The target is a DUF6434 domain-containing protein from Pseudomonadota, and the sequence shown may be just one domain of it.

Target: MAFDWHSDPLTRGTPVTPSYKNTQNVRRFMREQCGPTFKFNRPFMAWILNGVPKTMGDVVDEWQRREVTLP

The starting binder is an antibody Fv, with a heavy chain (HC) and a light chain (LC), each numbered sequentially from its first residue.

Starting design: VH: QVQLQQSRAELARPGASVKMSCKASGYIFAISNLQWVKQRPGQALEWIGYIFPGKGKIKNNQKFKDKATLTADKSSSTAYMQLSSLTSDDSAVYYCAREYSSRMYWGQGTTLTVSS VL: DIVLTQSPAILSVTPGDSVSLSCRASQSVRYDLHWYQQRSHESPRLLITYMKLRASGIPSRFSGNGSGTDFTLNINSVETEDFGMYFCQQSGYTPYTFGGGTKLEIK

This is the structural model for those sequences.
Amino acid sequence: MAFDWHSDPLTRGTPVTPSYKNTQNVRRFMREQCGPTFKFNRPFMAWILNGVPKTMGDVVDEWQRREVTLP
Amino acid sequence: QVQLQQSRAELARPGASVKMSCKASGYIFAISNLQWVKQRPGQALEWIGYIFPGKGKIKNNQKFKDKATLTADKSSSTAYMQLSSLTSDDSAVYYCAREYSSRMYWGQGTTLTVSS
Amino acid sequence: DIVLTQSPAILSVTPGDSVSLSCRASQSVRYDLHWYQQRSHESPRLLITYMKLRASGIPSRFSGNGSGTDFTLNINSVETEDFGMYFCQQSGYTPYTFGGGTKLEIK
Repeated sequence: MAFDWHSDPLTRGTPVTPSYKNTQNVRRFMREQCGPTFKFNRPFMAWILNGVPKTMGDVVDEWQRREVTLP
Repeated sequence: QVQLQQSRAELARPGASVKMSCKASGYIFAISNLQWVKQRPGQALEWIGYIFPGKGKIKNNQKFKDKATLTADKSSSTAYMQLSSLTSDDSAVYYCAREYSSRMYWGQGTTLTVSS
Repeated sequence: DIVLTQSPAILSVTPGDSVSLSCRASQSVRYDLHWYQQRSHESPRLLITYMKLRASGIPSRFSGNGSGTDFTLNINSVETEDFGMYFCQQSGYTPYTFGGGTKLEIK
């Protein structure tokens, strides 16, 4: 019963695991949470898999932190 | 350290409005959801909604859509909740709480008493 | 609205006992279930977030597990400071909702 990053429902509690993939399903979730201007970039994608975020909620929160605090 | 300091207890008459505050310190106010919760004795806690101050995003429990208005002032790091058309059912303790990175910090609560 | 049903309503124990508290959701909330402790006249204190992640500063005697609709908070070797109310909360779908609580009291 593996999690399907392409079609399974995402919530803030969804675990970030080594099976993580940057799918359209994930992009839709991020736009819903962070707004229509959300766009993946290489540094952010690398950070998602570096072991720091435990859930997709952590991913959302970090994006919003970067968006508000970066020059 | 993260702190949420809520405004003092309120006594109000039916039909009035009150506006309570939640002042944040120890973190960047703009980057996290600030939630509001109602607690009456003998009843389950009720989620009112949250505000994301960085973008002014609001999510409301439909039950409270016409009762509670959530706002935030980034310059003072303060969130507000206005309750309108008060009735005795609005008598409760109201909490603000900050959610960020799987952490949750709660204010001390504001007691509202609505009596004639 | 997703209903969270907690059981038992009251749990009477002696310090040193180990206990399990149940929270059942009316539909799946996936991983988005949280446990709070509230002592008399205090604000809620987060114990467990996202089903099983222990919050900062929470003793290891607290643990959580579950699946989608059935969730458990475990307290190994209850200490006198643990008595009070315990609530579950879901954040998978709006409106967020809370369980009715379990009172943990001294026998």

Every structure, contact and ranking here is a structure prediction model's reasonable guess, not a laboratory measurement.

Q: What happens when HC tyrosine 100 to lysine and HC serine 101 to lysine, both in CDR-H3, are combined with LC tyrosine 50 to proline in CDR-L2 and LC tyrosine 93 to aspartate in CDR-L3?

A: This mutant ranks far lower than the starting design. Each mutant is built on the best design so far, and its mutations are kept only if it ranks higher, so these four are dropped. In the starting design, HC Tyr100 lies against the target's Asp61 and Arg65, and the backbone of HC Ser101 hydrogen-bonds to Asp61. LC Tyr50 hydrogen-bonds to the target's Arg12 and covers Arg12, Gly13 and Thr55, while LC Tyr93 only grazes Thr11. The model finds no reliable placement for the mutant, so its new contacts can't be read. One likely factor is that proline has neither the ring nor the hydroxyl of Tyr50, but the four mutations aren't separated.

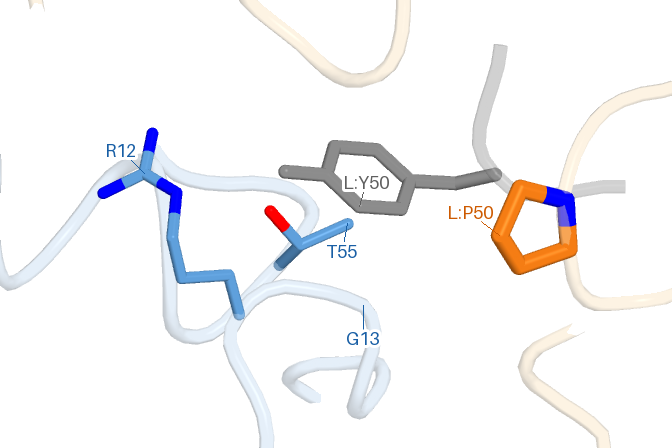
LC tyrosine 50 to proline near the target's Arg12, Gly13 and Thr55, with the old side chain in gray, the new one in orange and the target's residues in blue. In every panel, a dashed line is a polar contact in that particular model; the discussion ignores those that don't recur across predictions.

Q: How does the starting design respond to HC tyrosine 100 to histidine in CDR-H3 together with LC tyrosine 31 to aspartate in CDR-L1?

A: Predicted binding is greatly reduced, and the starting design remains the best. HC Tyr100 begins against the target's Asp61 and Arg65, and LC Tyr31 against Gly13 and Pro15. Once again the mutant has no dependable predicted pose, so neither new side chain can be assigned contacts. Aspartate probably can't replace the broad aromatic surface that Tyr31 offers Gly13 and Pro15. How much histidine 100 contributes is unknown.

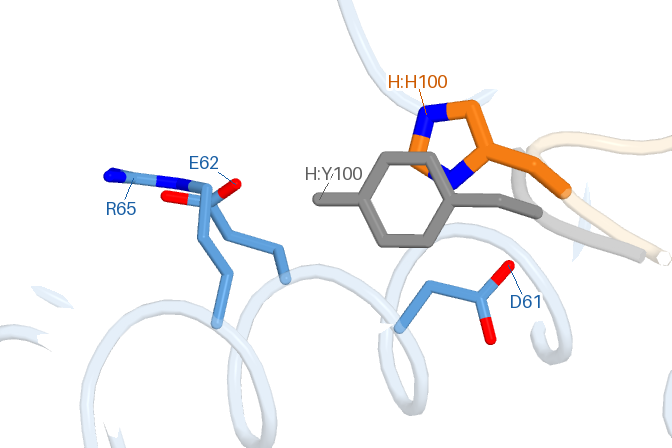
HC tyrosine 100 to histidine, shown with the target's Asp61, Glu62 and Arg65.

Q: What do HC serine 102 to arginine in CDR-H3 and LC leucine 53 to tyrosine in CDR-L2 do as a pair?

A: The pair ranks higher, and both mutations carry forward. HC Ser102 starts with a hydrogen bond to the target's Asp58. Arg102 instead forms a salt bridge with Asp58 and also lies along Lys54. LC Leu53 only brushes Lys54 and Thr55, whereas Tyr53 settles firmly against Lys54. There are small costs: HC Lys57 loses a hydrogen bond to the backbone of Gln33, and LC Tyr50 loses its contact with Thr55. A positive arginine facing a negative aspartate is a plausible source of the predicted gain, though the tyrosine may share in it.

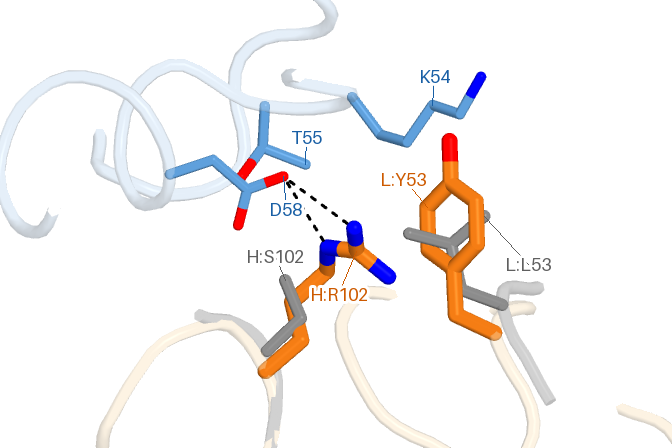
HC serine 102 to arginine and LC leucine 53 to tyrosine beside the target's Lys54, Thr55 and Asp58.

Q: Next come HC arginine 102 back to serine, LC tyrosine 31 to asparagine, LC tyrosine 50 to lysine and LC tyrosine 93 to phenylalanine. Where does this mutant land?

A: It ranks far lower than the best design so far, which stays in place. The mutations remove HC Arg102, with its salt bridge to the target's Asp58, and LC Tyr31, which rests on Gly13, Thr14 and Pro15. They also replace LC Tyr50, which hydrogen-bonds to Arg12 and covers Arg12 and Gly13. No trustworthy pose emerges for the mutant. Lysine 50 would probably sit poorly here, since it brings a positive charge close to the target's positive Arg12, but the blame can't be divided among the four.

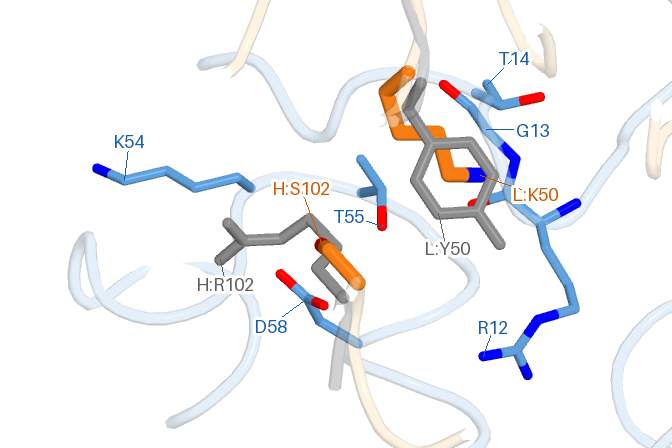
LC tyrosine 50 to lysine and HC arginine 102 to serine, laid onto the earlier design's pose, with the target's Arg12, Gly13, Thr14, Lys54, Thr55 and Asp58.

Q: Can the heavy chain take four mutations at once: lysine 55 to methionine and lysine 57 to methionine in CDR-H2, plus glutamate 99 to arginine and tyrosine 100 to phenylalanine in CDR-H3?

A: It is predicted to bind far worse, and none of the four is kept. Lys55 had hydrogen-bonded to the backbone of the target's Cys34 and formed a salt bridge with Glu67; Met55 just skims that area. Lys57 had hydrogen-bonded to the backbone of Glu32, and Met57 makes only light contact with Gln33 and Gly35. Glu99 had a salt bridge with Arg12, while Arg99 has no steady partner, plausibly because two positive charges repel. Phe100 still rests on Asp61, so that contact doesn't explain the drop.

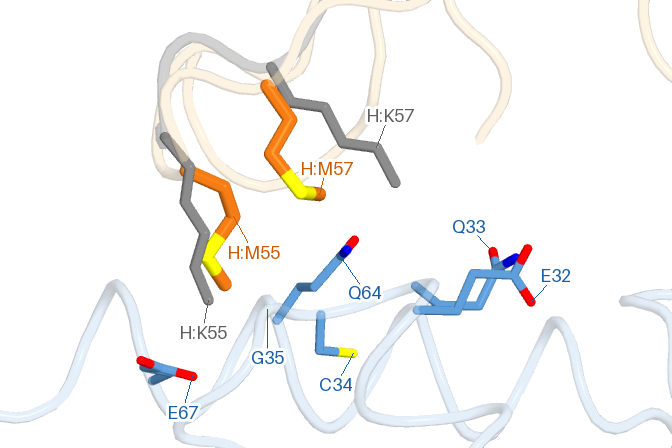
HC lysine 55 to methionine and HC lysine 57 to methionine near the target's Glu32, Gln33, Cys34, Gly35, Gln64 and Glu67.

Q: What follows from HC lysine 55 to leucine in CDR-H2 and LC tyrosine 50 to serine in CDR-L2?

A: Predicted affinity decreases by a large margin, so the best design so far is unchanged. Leu55 gives up the hydrogen bond to Cys34's backbone and the salt bridge with Glu67, and lies against the target's Pro36 instead. Ser50 merely grazes Arg12, Gly13 and Thr55, where Tyr50 had a hydrogen bond and close packing. The whole pose shifts too, and HC Phe52 loses its contact with Gln64. Serine is probably too small to fill tyrosine's place, but the shift blurs any finer accounting.

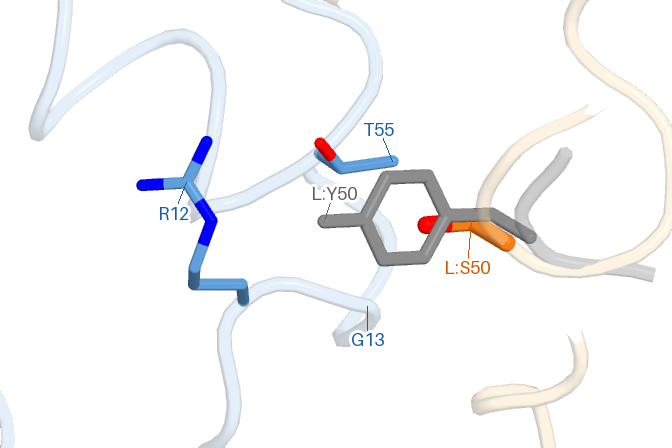
LC tyrosine 50 to serine, with the target's Arg12, Gly13 and Thr55.

Q: How does a mutant fare with HC isoleucine 31 to lysine in CDR-H1, HC phenylalanine 52 to isoleucine in CDR-H2, HC tyrosine 100 to asparagine in CDR-H3 and LC tyrosine 50 to aspartate in CDR-L2?

A: It ranks far lower and is set aside. Before the change, HC Ile31 nestles against the target's Arg65 and Val68, Phe52 against Gln64 and Tyr100 against Asp61, while LC Tyr50 engages Arg12 and Gly13. The model can't place the mutant convincingly, so the new contacts are unknown. Lysine 31 is a reasonable suspect, as it puts a positive charge near Arg65 where a greasy side chain had been, yet any of the four could matter.

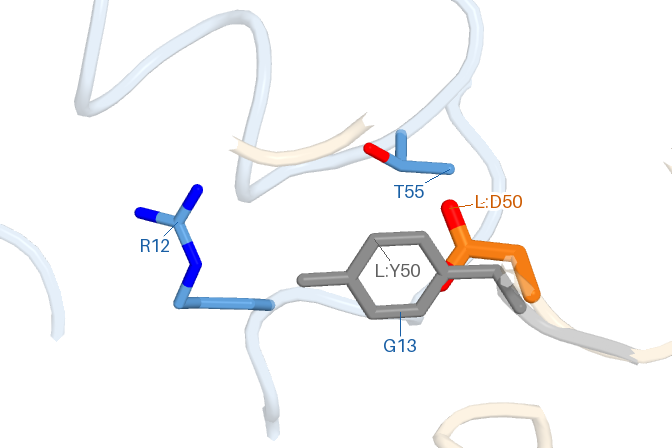
LC tyrosine 50 to aspartate, laid onto the earlier design's pose, with the target's Arg12, Gly13 and Thr55.

Q: What is the effect of HC phenylalanine 52 to leucine and HC lysine 57 to tyrosine, both in CDR-H2, with LC arginine 30 to histidine and LC tyrosine 31 to serine, both in CDR-L1?

A: There is a large predicted loss, and the best design so far holds its place. Leu52 moves from the target's Gln64 to Cys34. Tyr57 trades a hydrogen bond to Glu32's backbone for packing on Gly35 and Pro36, and neighboring HC Lys59 picks up a salt bridge with Glu32. His30 keeps Arg30's contact with Pro9. Ser31, however, only brushes Gly13, where Tyr31 had covered Gly13, Thr14 and Pro15. That lost aromatic surface is a likely contributor, alongside the loss of LC Tyr50's hydrogen bond to Arg12.

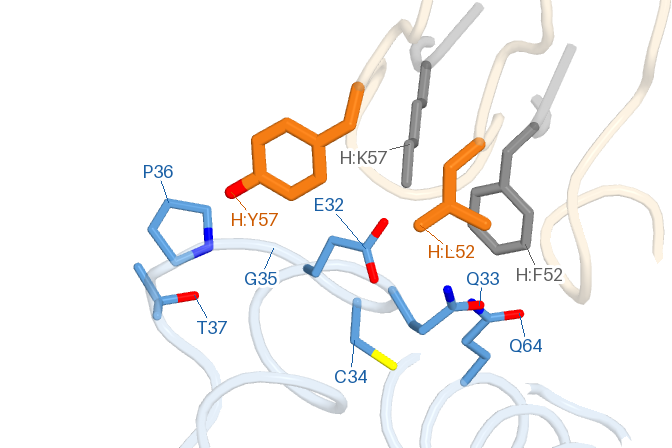
HC lysine 57 to tyrosine and HC phenylalanine 52 to leucine near the target's Glu32, Gln33, Cys34, Gly35, Pro36, Thr37 and Gln64.

Q: Do HC isoleucine 28 to valine and HC isoleucine 31 to threonine in CDR-H1, with LC arginine 30 to glycine and LC aspartate 32 to serine in CDR-L1, change the ranking?

A: Yes, the mutant ranks lower, though the drop is plain rather than large, and nothing is carried forward. Val28 loses Ile28's light touch on the target's Val68 and Thr69, and Gly30 loses Arg30's contact with Pro9. Thr31 still rests on Arg65 and Val68. Ser32 even keeps both of Asp32's hydrogen bonds, to Thr11 and to the backbone of Gly13. Elsewhere some contacts appear and others vanish, and they don't single out a cause.

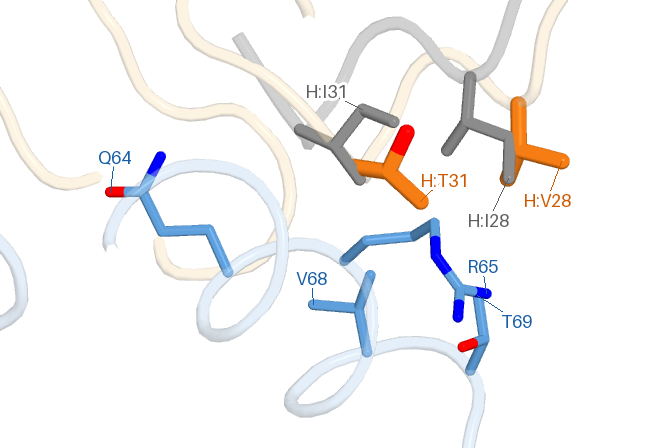
HC isoleucine 31 to threonine and HC isoleucine 28 to valine beside the target's Gln64, Arg65, Val68 and Thr69.

Q: What if HC glutamate 99 in CDR-H3 becomes aspartate while LC aspartate 32 in CDR-L1 becomes serine?

A: Predicted binding is much reduced, and both mutations are dropped. Glu99 normally pairs with the target's Arg12 in a salt bridge, and LC Asp32 hydrogen-bonds to Thr11 and to Gly13's backbone. No pose for the mutant is reliable. Since serine 32 kept its hydrogen bonds in the previous mutant, the shorter acid at 99 is a tempting suspect: it keeps the charge but has less reach toward Arg12. That remains a guess, because the two mutants differ in other ways.

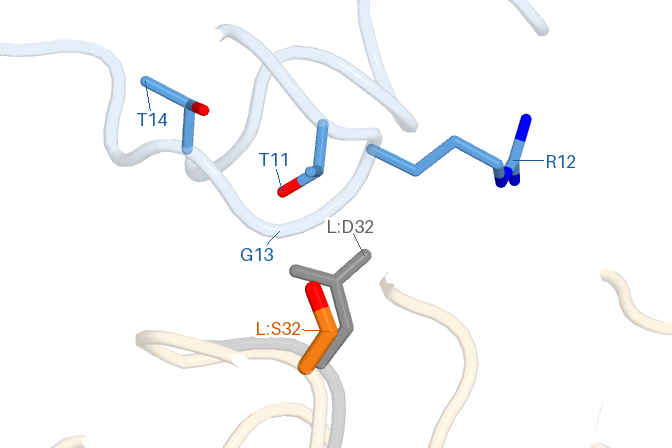
LC aspartate 32 to serine, laid onto the earlier design's pose, with the target's Thr11, Arg12, Gly13 and Thr14.

Q: How do HC isoleucine 28 to tyrosine in CDR-H1 and HC tyrosine 100 to arginine in CDR-H3 perform together?

A: They are predicted to bind worse, so the best design so far stands. Tyr28 turns a glancing touch into real contact with the target's Thr69. Arg100 stays against Asp61 and hydrogen-bonds to its backbone, but it also places a positive charge near the target's Arg65. That repulsion may outweigh the gains. HC Lys55 also loses its hydrogen bond to Cys34's backbone, and LC Tyr50 loses its own to Arg12.

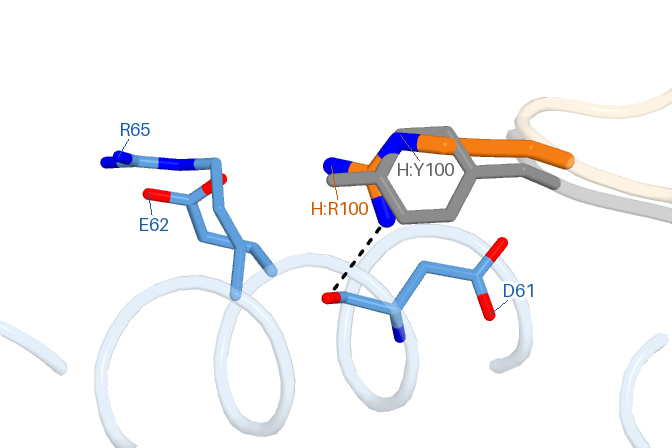
HC tyrosine 100 to arginine, with the target's Asp61, Glu62 and Arg65.

Q: What do LC aspartate 32 to glycine in CDR-L1 and LC tyrosine 53 to tryptophan in CDR-L2 do to the design?

A: The mutant ranks far lower, and neither mutation is kept. Trp53 holds on to Tyr53's contact with the target's Lys54. Gly32, by contrast, has no steady contact at all, whereas Asp32 had hydrogen bonds to Thr11 and to Gly13's backbone. Glycine has no side chain with which to make them, so position 32 looks like the likelier source of the loss.

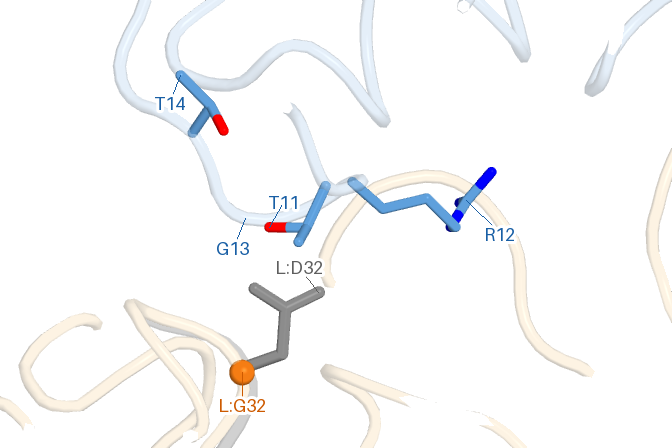
LC aspartate 32 to glycine near the target's Thr11, Arg12, Gly13 and Thr14.

Q: Where does the ranking go with HC phenylalanine 52 to asparagine and HC lysine 57 to tyrosine in CDR-H2, HC serine 101 to asparagine in CDR-H3 and LC aspartate 32 to leucine in CDR-L1?

A: Sharply down, leaving the best design so far as it was. The original residues touch the target's Gln64 (Phe52), Glu32's backbone (Lys57), Asp61 (Ser101, through its own backbone), and Thr11 and Gly13 (LC Asp32). The mutant's pose is too uncertain to show what replaces them. Leucine 32 can't form the hydrogen bonds that Asp32 makes, which probably hurts, but three other mutations accompany it.

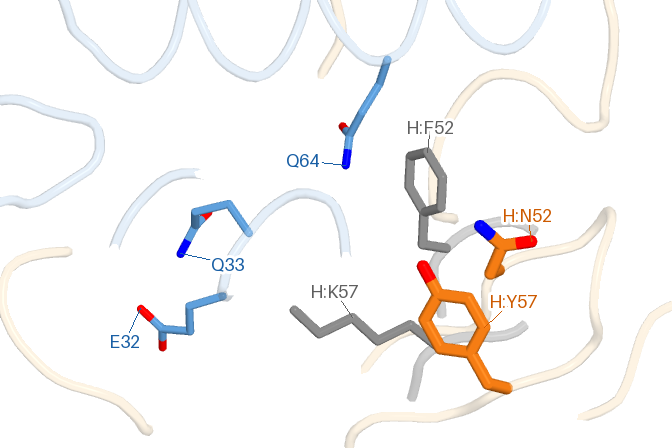
HC lysine 57 to tyrosine and HC phenylalanine 52 to asparagine, laid onto the earlier design's pose, with the target's Glu32, Gln33 and Gln64.

Q: What comes of HC serine 32 to glycine in CDR-H1, HC lysine 55 to isoleucine in CDR-H2, HC serine 101 to tyrosine in CDR-H3 and LC arginine 30 to leucine in CDR-L1?

A: Predicted binding is improved, and all four mutations carry forward. Tyr101 keeps the backbone hydrogen bond to the target's Asp61, adds a hydrogen bond to Glu62, and spreads over Asp58, Asp61 and Glu62. Gly32 gains a backbone hydrogen bond to Gln64. Ile55 swaps Lys55's polar contacts for packing on Cys34, and Leu30 retains only a faint touch on Pro9 and Thr11. Tyrosine's larger, still polar side chain is a plausible source of the gain, but the mutations weren't tested apart.

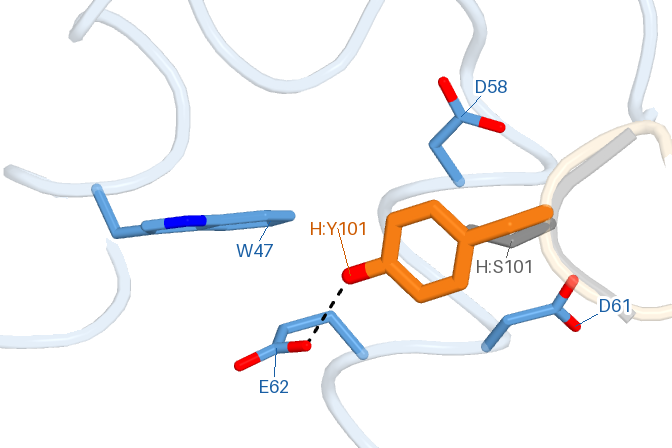
HC serine 101 to tyrosine, with the target's Trp47, Asp58, Asp61 and Glu62.

Q: What do HC phenylalanine 52 to arginine and HC glycine 54 to phenylalanine in CDR-H2 do, alongside HC methionine 104 to isoleucine and LC glycine 92 to alanine in the third CDR of each chain?

A: The mutant ranks higher, and all four mutations are kept. Phe52 had been only skimming the target's Gln33, while Arg52 forms a salt bridge with Glu32. Gly54 had touched nothing steadily; Phe54 now lies across Cys34, Trp63, Gln64, Glu67 and Val68. HC Ile55 adds contact with Gln33. Isoleucine 104 and alanine 92 leave their own contacts unchanged. The large aromatic ring and the new charge pair probably account for the gain, in unknown shares.

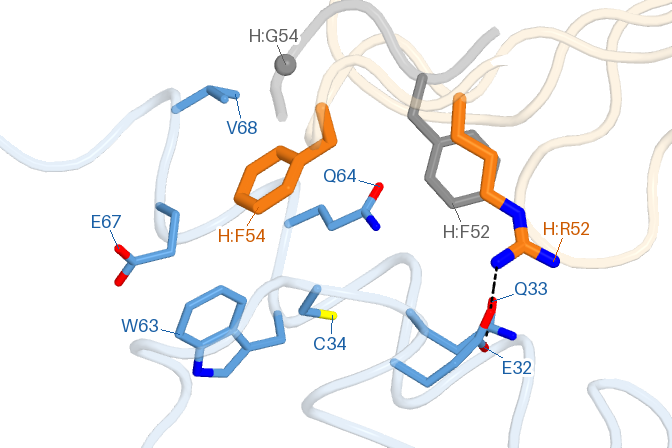
HC glycine 54 to phenylalanine and HC phenylalanine 52 to arginine near the target's Glu32, Gln33, Cys34, Trp63, Gln64, Glu67 and Val68.

Q: And HC isoleucine 31 to valine in CDR-H1, HC tyrosine 101 to arginine in CDR-H3, and LC lysine 52 to asparagine and LC arginine 54 to leucine in CDR-L2?

A: Predicted affinity is essentially unchanged, so these mutations aren't carried forward. Val31 keeps the target's Gln64 and Val68 but loses Arg65. Arg101 gives up Tyr101's contact with Glu62, yet gains a salt bridge with Asp58 and a backbone hydrogen bond to Arg12. Neither light chain position has a steady target contact before or after. Losses and gains may simply offset each other.

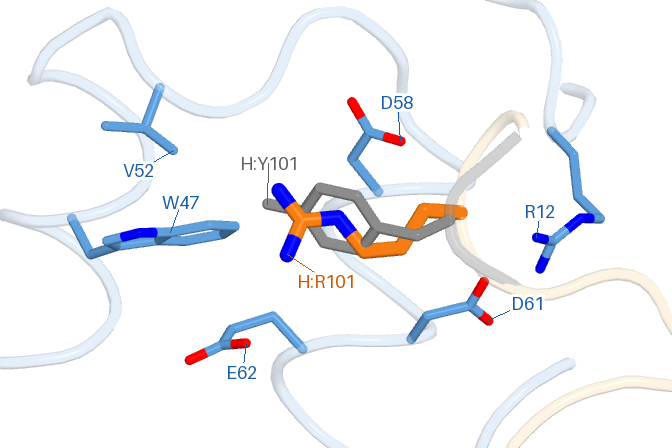
HC tyrosine 101 to arginine, with the target's Arg12, Trp47, Val52, Asp58, Asp61 and Glu62.

The best design overall is therefore the one that gained HC Arg52 and Phe54, together with the mutations kept before it. It ranks far higher than the starting design, and its predicted interface is confident.

Final design: VH: QVQLQQSRAELARPGASVKMSCKASGYIFAIGNLQWVKQRPGQALEWIGYIRPFIGKIKNNQKFKDKATLTADKSSSTAYMQLSSLTSDDSAVYYCAREYYRRIYWGQGTTLTVSS VL: DIVLTQSPAILSVTPGDSVSLSCRASQSVLYDLHWYQQRSHESPRLLITYMKYRASGIPSRFSGNGSGTDFTLNINSVETEDFGMYFCQQSAYTPYTFGGGTKLEIK

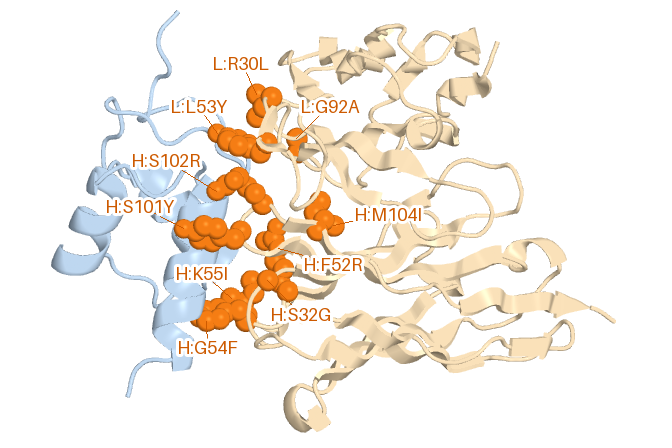
The whole final complex, with the target in pale blue, the binder in pale orange and the side chains that differ from the starting design as orange spheres.

So what does this target want from a binder? The predictions favor positive side chains facing its acidic residues: HC Arg52 and Lys57 toward Glu32, and HC Arg102 toward Asp58. They don't favor positive charge everywhere, since lysine at HC 31 and lysine or arginine at HC 100, all near the target's Arg65, appear only in mutants that rank lower. HC 99 seems to need an acid for Arg12, preferably glutamate.

Bulk and greasiness suit the helix surface around Cys34, Gln64 and Val68, where HC Phe54, Ile55 and Ile31 sit. HC 55 needs care: isoleucine arrived in a gain, but leucine and methionine arrived in losses, each with other mutations. HC 101 accepts tyrosine or arginine about equally well, and HC 100 is best left as tyrosine.

On the light chain, the predictions favor tyrosines at 31 and 50 against Arg12, Gly13 and Pro15, and a hydrogen-bonding side chain at 32, ideally aspartate, for Thr11 and Gly13. Every replacement tried at 31 or 50 sits in a mutant that ranks far lower, always with company, so the advice to avoid small or charged residues there is strong but not isolated.